Biochemist: The target is a bacterial thioredoxin-like fold domain-containing protein, possibly just one domain of it.

Its sequence is: MPKRLNADKRESDPVGLPLLQVYVARHCPNCEEARRLARLADSLFPTLTVHVIDLDESSADGVDVFAVPTYVLNGRVCFLGNPSEEELWERLGRLVESSAKMR

The starting 88-residue minibinder is: MELFRAEEKEYIDKLERHFDANDSRVFSRPRDKGKRKEQLRDWLSEVLPDGDDDWIDRFADFLTEHIRDNSGFIHIRKLLRREIRRLR

Computed backbone of the complex, before any changes:
């Protein structure tokens, strides 16, 4: 897909490109809902990149969140705990709209 | 401790909902309080887009000191509910 052509680069936070990171962990009952919301977001927003990051899988990307689930939109924590679907879609819509201005 | 003024009641209501029992766990390694505060400040700015920056900074400090490992936000939510009752 178009926005990640450099496969071997460490990615950082591409400025203005829409990225949702959802941090989860094992033994986290609320994280099942977070995974569901992440899948829906990926389906509903074609230009959005969605990464689900499981802290128990030892993917040490240098982000040190203190709670799960946590939603990080382009490097900013926007939700601690699960939002409603309405809250999440509204916020993701703003994110995607802002990123579209960077053609 | 006085956390809020009456004109901030709407913010308190929003914050109380975000500290609902939906939180699951807090990692017990507070080895970087500055980073925790930064994440909390970002989040508070999202919840309160017209919030006062000095107030947000002060409340982020309060959260950094009062969020407890493995209790999530339950303690903070109780404090916010007490403030909501006081401000009625």
């Amino acid at each position: 897909m178009p926005k990640r052509l450099n496969a071997d680069k460490r990615e950082s936070d591409p400025v203005g490109l829409p990225l949702l990171q959802v941090y989860v962990a094992r033994h986290c009952p609320n994280c099942e809902e977070a995974r569901r919301l992440a899948r829906l977001a990926d389906s509903l927003f074609p230009t959005l990149t969605v990464h689900v990051i499981d802290l128990d899988e030892s993917s040490a990307d240098g982000v040190d969140v203190f709670a799960v689930p946590t939603y990080v939109l382009n490097g900013r924590v926007c939700f601690l705990g699960n939002p409603s679907e309405e809250e999440l879609w509204e916020r993701l819509g703003r994110l995607v709209e802002s990123s579209a201005k960077m053609r | 401790m006085e956390l809020f003024r009456a004109e901030e009641k709407e913010y308190i209501d929003k914050l109380e909902r975000h500290f609902d029992a939906n939180d699951s766990r807090v990692f017990s390694r507070p080895r970087d309080k500055g980073k925790r505060k930064e994440q909390l400040r970002d989040w508070l700015s999202e919840v309160l887009p017209d919030g006062d920056d000095d107030w947000i900074d002060r409340f982020a400090d309060f959260l950094t000191e009062h969020i407890r490992d493995n209790s999530g936000f339950i303690h903070i939510r109780k404090l916010l509910r007490r403030e909501i009752r006081r401000l009625r």

Where is the site?

Structural biologist: A binder loop runs along target F66 to V68, while binder helix 2 lies against the target strand from R76 to L80. Every structure and binding outcome here is computed, not measured.

Biochemist: Call the best design so far the incumbent. The first trial makes the substitutions R25K, V26S, Q39E and D42Q. Is it worth synthesizing for tighter binding?

Structural biologist: In the binder loop, R25 pairs with target D56 and hydrogen-bonds to the backbone of target R26 and V68, while V26 grazes target F66 and A67. In helix 2, Q39 rests on target V77 and D42 pairs with target R76. No, it is predicted to bind far worse. No reliable pose emerges, so the cause is unclear.

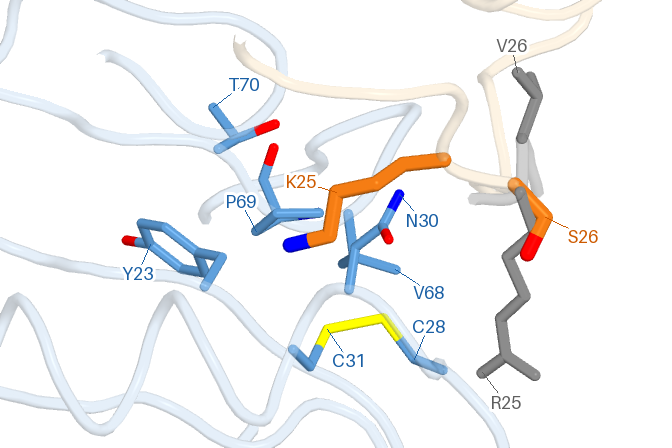
R25K and V26S overlaid on the incumbent's pose near target N30, V68 and P69, with old side chains gray, new ones orange and target residues blue. In every panel, a dashed line is a polar contact in that particular model; the discussion ignores those that don't recur across predictions.

Biochemist: Summarise the binding consequence of R25A, R31G, Q39N and E46K.

Structural biologist: Besides R25 and Q39, this replaces loop residue R31, paired with target D64, and helix 2's E46, which touches target C78 and pairs with target R76 and R91. Predicted binding is greatly reduced. The binder cannot be placed confidently; losing salt bridges and putting lysine near arginines may both hurt.

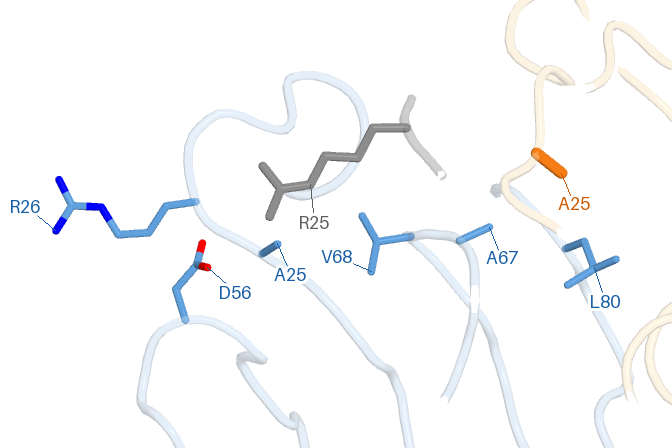
R25A overlaid on the incumbent's pose near target R26, D56 and V68.

Biochemist: Does combining R25H, F27H, I67H and F73L enhance binding?

Structural biologist: Near R25, binder F27 lies against target L55, F66 and V68. Binder I67, in a later loop, and F73, in helix 4, also touch target F66. No, modelled binding is reduced. The pose is uncertain, but polar histidines plausibly suit this hydrophobic patch poorly.

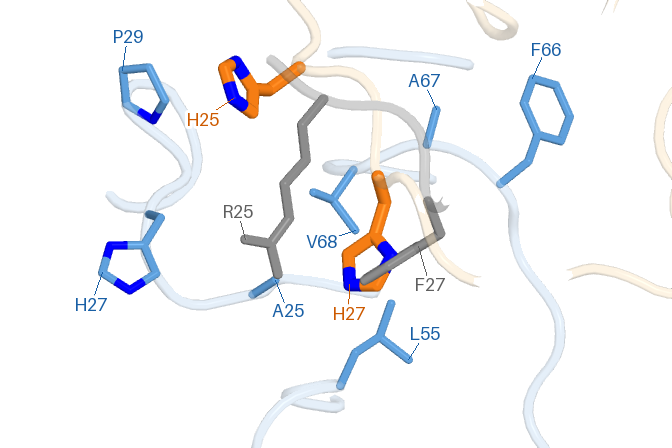
F27H and R25H near target L55, F66 and V68.

Biochemist: With R25W, F27L, R31V and W43F, does the binder retain less affinity?

Structural biologist: Binder R25 and R31 pair with target aspartates, and F27 covers the hydrophobic patch. W43, in helix 2, sits on target F79 and L80. No, it is predicted to hold more, and becomes the incumbent.

W25, L27 and F43 keep their backbone hydrogen bonds to target V68, F66 and V77 respectively. L27 nestles against target F66, A67 and V68, and V31 against target D64 and F66. Binder S24 gains contacts with target P69 and L80. Nonpolar packing may outweigh the lost salt bridges, though no single substitution can take the credit.

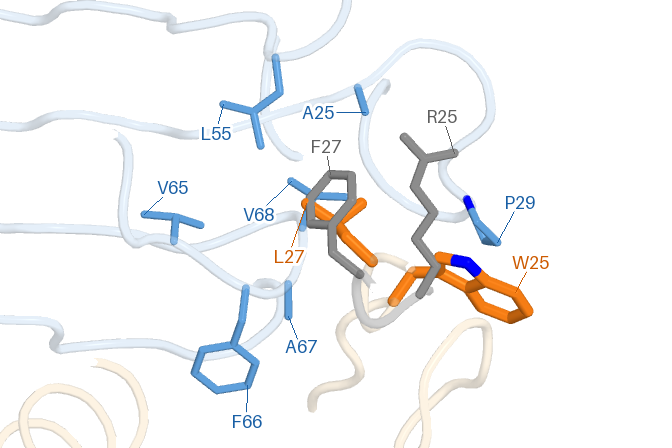
F27L and R25W near target F66, A67 and V68.

Biochemist: Do S24V, R36F and E46G sacrifice binding strength?

Structural biologist: Loop residue S24 hydrogen-bonds to the backbone of target V68 and P69. In helix 2, R36 leans on target F66, and E46 now pairs with target R91 and R94. Yes, predicted strength falls sharply, leaving no dependable pose. Valine lacks serine's hydroxyl, and glycine may loosen the helix.

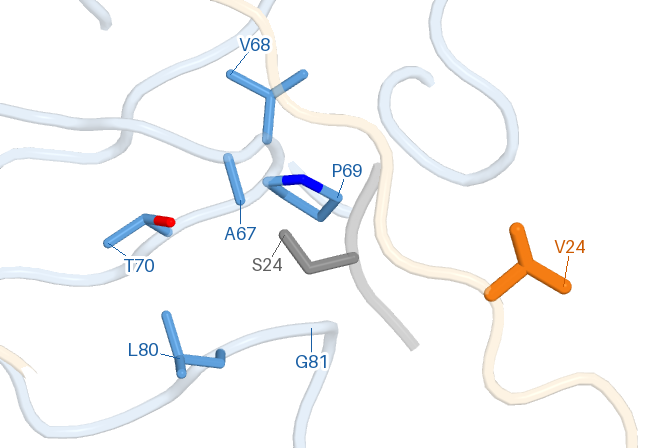
S24V overlaid on the incumbent's pose near target V68, P69 and L80.

Biochemist: Does the R29L, K35V, F43W variant lose affinity?

Structural biologist: Loop residue R29 bonds to the backbone of target V63, helix 2's K35 pairs with target D64, and F43 covers target F79 and L80. Yes, much predicted affinity is lost. The new contacts are unresolved, but removing positive charge near target D64 could contribute.

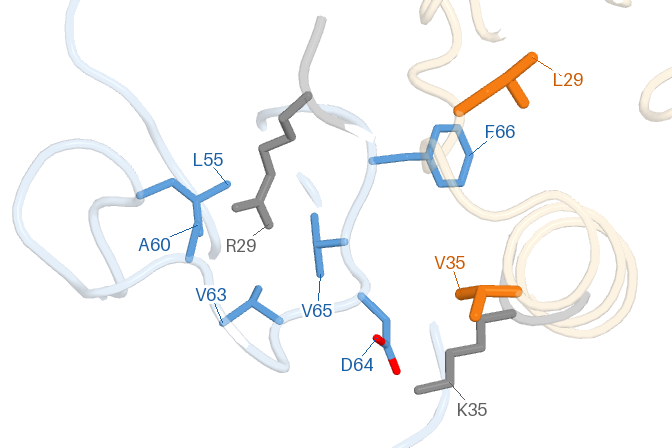
R29L and K35V overlaid on the incumbent's pose near target V63 and D64.

Biochemist: Would R29A, K35L, D42K and E46D be worth making for tighter binding?

Structural biologist: Binder R29 and K35 hold target V63 and D64, while D42 and E46 face the target's arginines. No, expect far weaker binding. There is no trustworthy pose, though the new lysine might repel target R76.

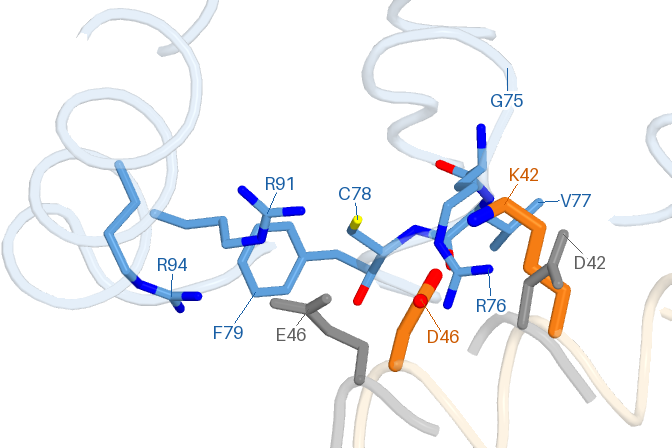
E46D and D42K overlaid on the incumbent's pose near target R76, R91 and R94.

Biochemist: Sum up what K14R, D42Q and E46N do to binding.

Structural biologist: K14, in helix 1, has no stable target contact. D42 pairs with target R76, and E46 with target R91 and R94. Predicted binding is enhanced, making this the incumbent.

Q42 still lies against target R76 and hydrogen-bonds to the backbone of target V77. N46 bonds to target R91 and the backbone of target C78, and binder D23 gains a backbone bond to target N30. Amides can donate hydrogen bonds as well as accept them, which may suit an exposed strand better than carboxylates do.

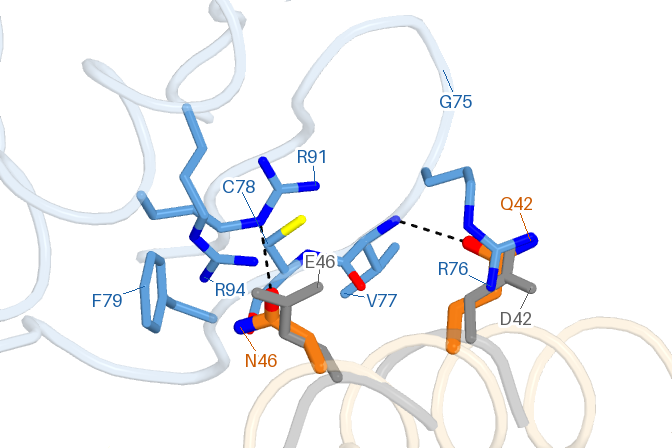
E46N and D42Q near target R76, V77, C78 and R91.

Biochemist: Is binding enhanced by N22Q, D23S, Q39V and F43V?

Structural biologist: In the loop, N22 touches target G81 and N82, and D23 bonds to target N30. Q39 bonds to the backbone of target D64, and F43 covers target F79 and L80. No, computed binding is reduced.

Q22 loses steady contact, V39 lacks the hydrogen bond, and V43 reaches only target L80. S23 finds target N82, but W25 loses its backbone bond to target V68. The valines may be too small, and the loop appears to shift.

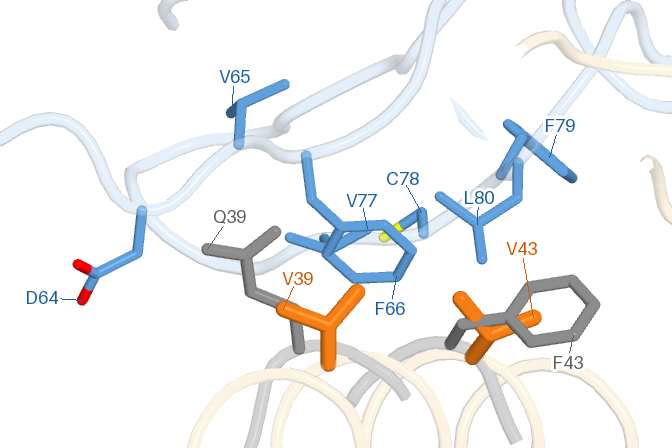
Q39V and F43V near target D64, F66, F79 and L80.

Biochemist: Does the D13S, D23P, S24P variant retain less affinity than the incumbent?

Structural biologist: D13, in helix 1, makes no lasting contact. D23 bonds to target N30, and S24 to target V68 and P69. No, its predicted affinity is higher, and it takes over as incumbent.

P23 keeps the backbone bond, and P24 settles against target L80 and G81. Binder W25, L27 and L40 gain packing, although F43 loses its bond to target V77. The prolines may stiffen the loop in a shape that fits.

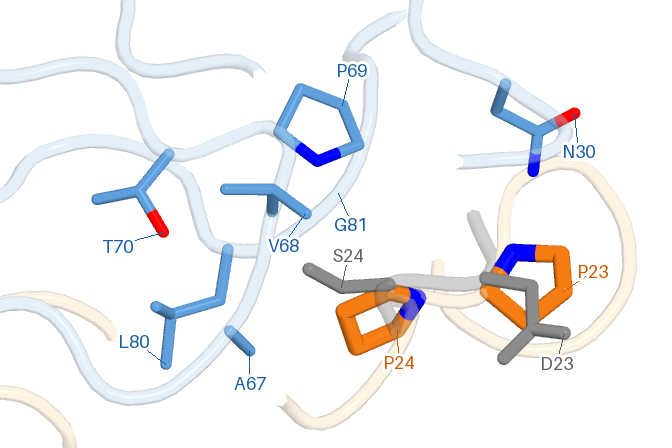
S24P and D23P near target N30, L80 and G81.

Biochemist: Is strength sacrificed with V26W, L27M and F43L?

Structural biologist: V26 only brushes the target, L27 spans target V65 through V68, and F43 covers target F79 and L80. Yes, the predicted loss is large.

Yet W26 meets target F66 and A67, M27 reaches target L55, and L43 keeps the same packing partners. Binder L40 and V47 lose touch with target L80 and F79, hinting that helix 2 sits less well, but the contacts hardly explain so large a drop.

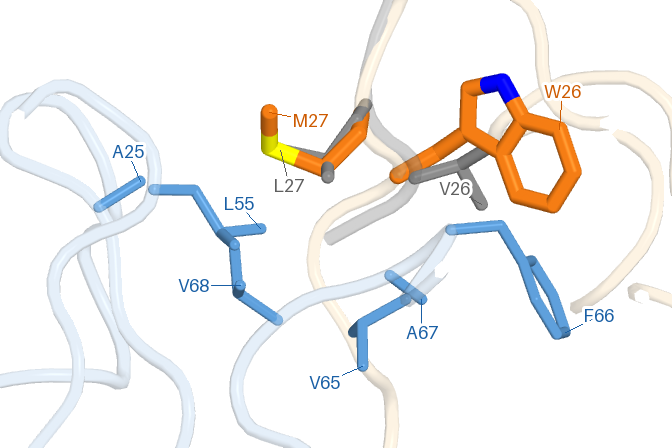
L27M and V26W near target L55, F66 and A67.

Biochemist: Is affinity lost with A6K, V26I, L40I and T64A?

Structural biologist: Binder A6 and T64, in helices 1 and 3, have no steady partners. V26 skims target F66 and A67, and helix 2's L40 touches target F66 and L80. No, predicted affinity rises, and this becomes the incumbent.

I26 now presses on target F66, and I40 retains only that partner. Snugger packing around the ring is plausible, though the other substitutions could act indirectly.

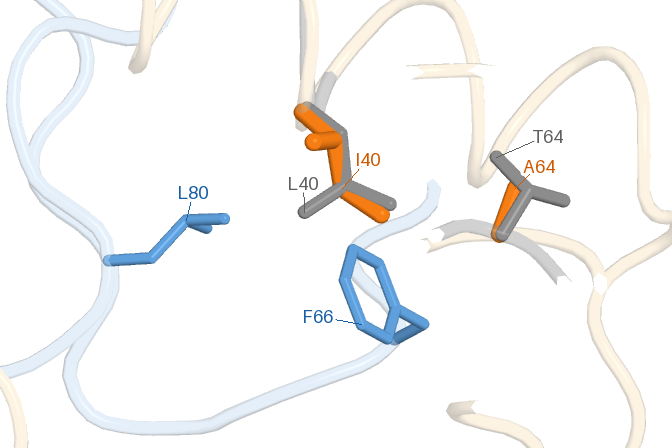
L40I and T64A, with target F66 and L80.

Biochemist: If I want tighter binding, should I synthesize the H18S, W25N, N46Q variant?

Structural biologist: H18, in helix 1, bonds to the backbone of target L80. W25 touches target P29 and V68, and N46 bonds to target C78 and R91. Probably not; modelled binding is about the same, so the incumbent stays.

S18 loses contact, but N25 keeps the backbone bond to target V68, and Q46 still bonds to target R91. This suggests the large ring at binder position 25 is dispensable here.

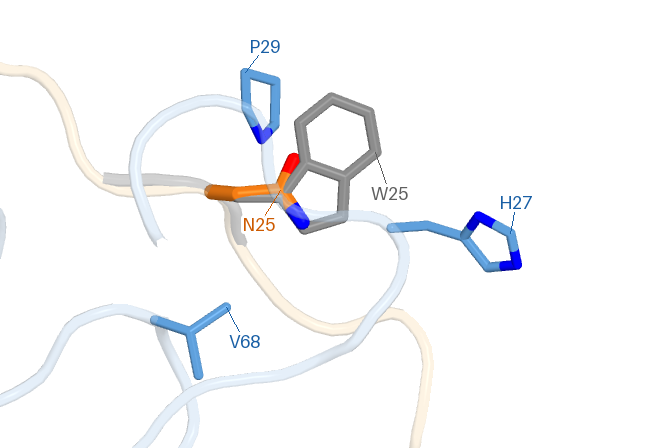
W25N near target H27, P29 and V68.

Biochemist: What is the binding consequence of P24K, L27F and R36E?

Structural biologist: P24 rests on target L80 and G81, L27 on target L55 and V65 through V68, and R36 on target F66. Predicted binding is much reduced, with no credible pose. The starting design accommodates F27, so losing the proline or reversing a charge may matter more.

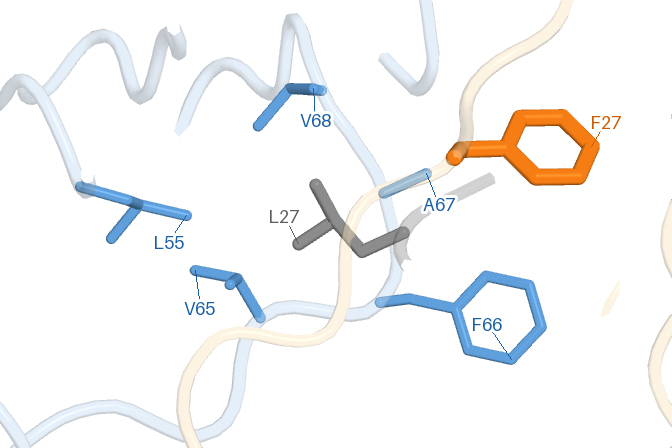
L27F near target L55, F66 and V68.

Biochemist: Do N22G, P23V, I26A and Q39L improve binding?

Structural biologist: N22, P23 and I26 contact target N82, N30 and F66 respectively, and Q39 bonds to the backbone of target D64 and F66. No, they are expected to weaken it greatly.

G22 loses contact, V23 keeps its backbone bond, and A26 bonds to target V68 but no longer covers target F66. L39 still packs, without the hydrogen bonds. A looser loop and unsatisfied target backbone groups are possible causes.

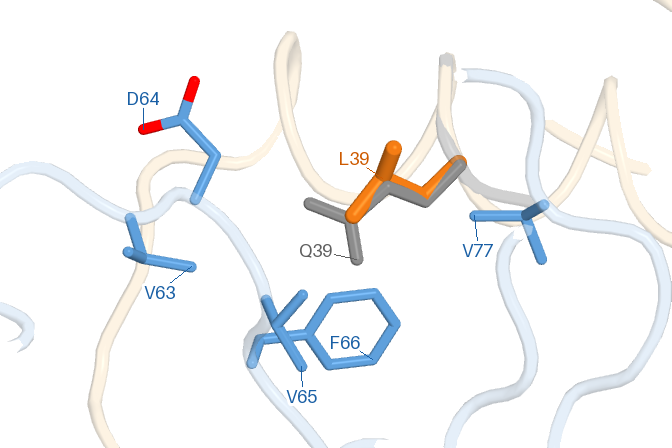
Q39L near target D64, F66 and V77.

Biochemist: Does less affinity remain after H18K, F43W and H75I?

Structural biologist: H18 bonds to target L80, F43 covers target F79 and L80, and helix 4's H75 has no regular partner. Yes, it is predicted to retain less.

K18 pairs with target E87 instead, W43 keeps the same partners, and I75 stays unengaged. Binder P24, R29 and V47 each lose an interaction, perhaps because the bulkier ring or the new salt bridge shifts the binder.

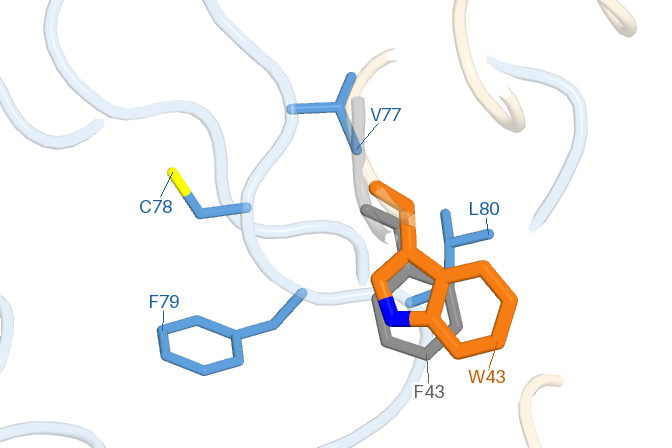
F43W near target F79 and L80.

Biochemist: Do H18F, I26M, I40V and N46D cost binding strength?

Structural biologist: H18 and N46 bond to the backbone of target L80 and C78 respectively, while both isoleucines touch target F66. Yes, the computed cost is large.

F18 meets target F79, N82 and P83, M26 and V40 still reach target F66, and D46 pairs with target R91. However, both backbone bonds vanish, as does that of binder Q39 to target F66. New packing and a salt bridge apparently fail to compensate.

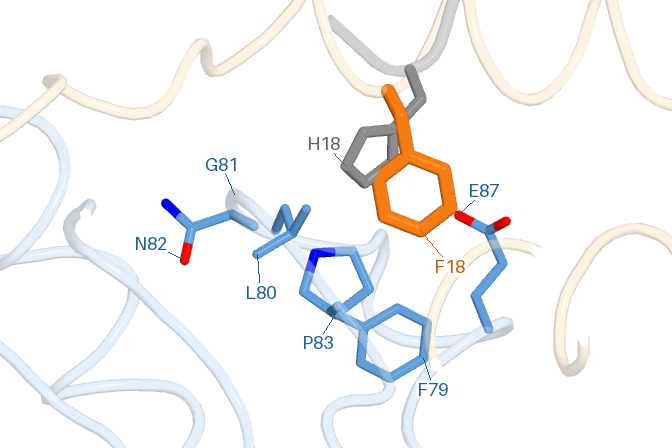
H18F near target F79, L80, N82 and P83.

Biochemist: Which design is best overall?

Structural biologist: The one from the twelfth trial, predicted to bind far better than the start, with a confident interface. It carries A6K, D13S, K14R, D23P, S24P, R25W, V26I, F27L, R31V, L40I, D42Q, W43F, E46N and T64A.

Its sequence is: MELFRKEEKEYISRLERHFDANPPWILSRPVDKGKRKEQIRQFLSNVLPDGDDDWIDRFADFLAEHIRDNSGFIHIRKLLRREIRRLR

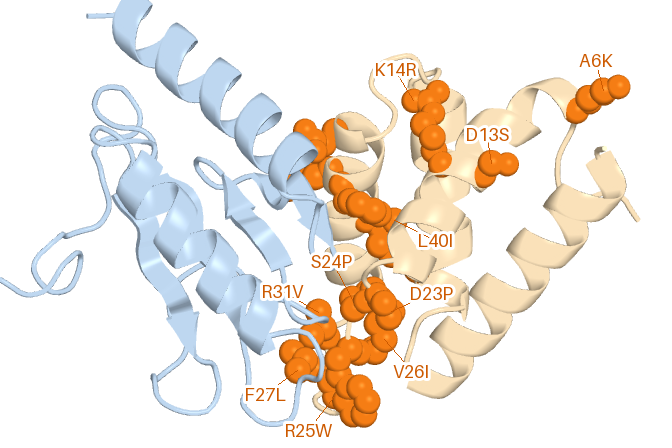
The final complex, with the target pale blue, the binder pale orange and side chains that differ from the start as orange spheres.

Biochemist: What does this target want from a binder?

Structural biologist: The substitutions come in groups, so individual preferences are inferences. The predictions favor surrounding target F66 with aliphatic side chains at binder positions 26, 27, 31 and 40, and covering target F79 and L80 with phenylalanine at 43. In the binder loop they favor prolines at 23 and 24, with backbone hydrogen bonds from 25 and 27.

They also favor polar groups that reach the target's backbone, namely histidine at binder position 18 and amides at 39, 42 and 46, along with positive charges at 29 and 35 beside target D64. They disfavor designs that remove those charges, make position 39 nonpolar, put glycine, lysine or aspartate at 46, or replace F43 with tryptophan or a smaller aliphatic residue.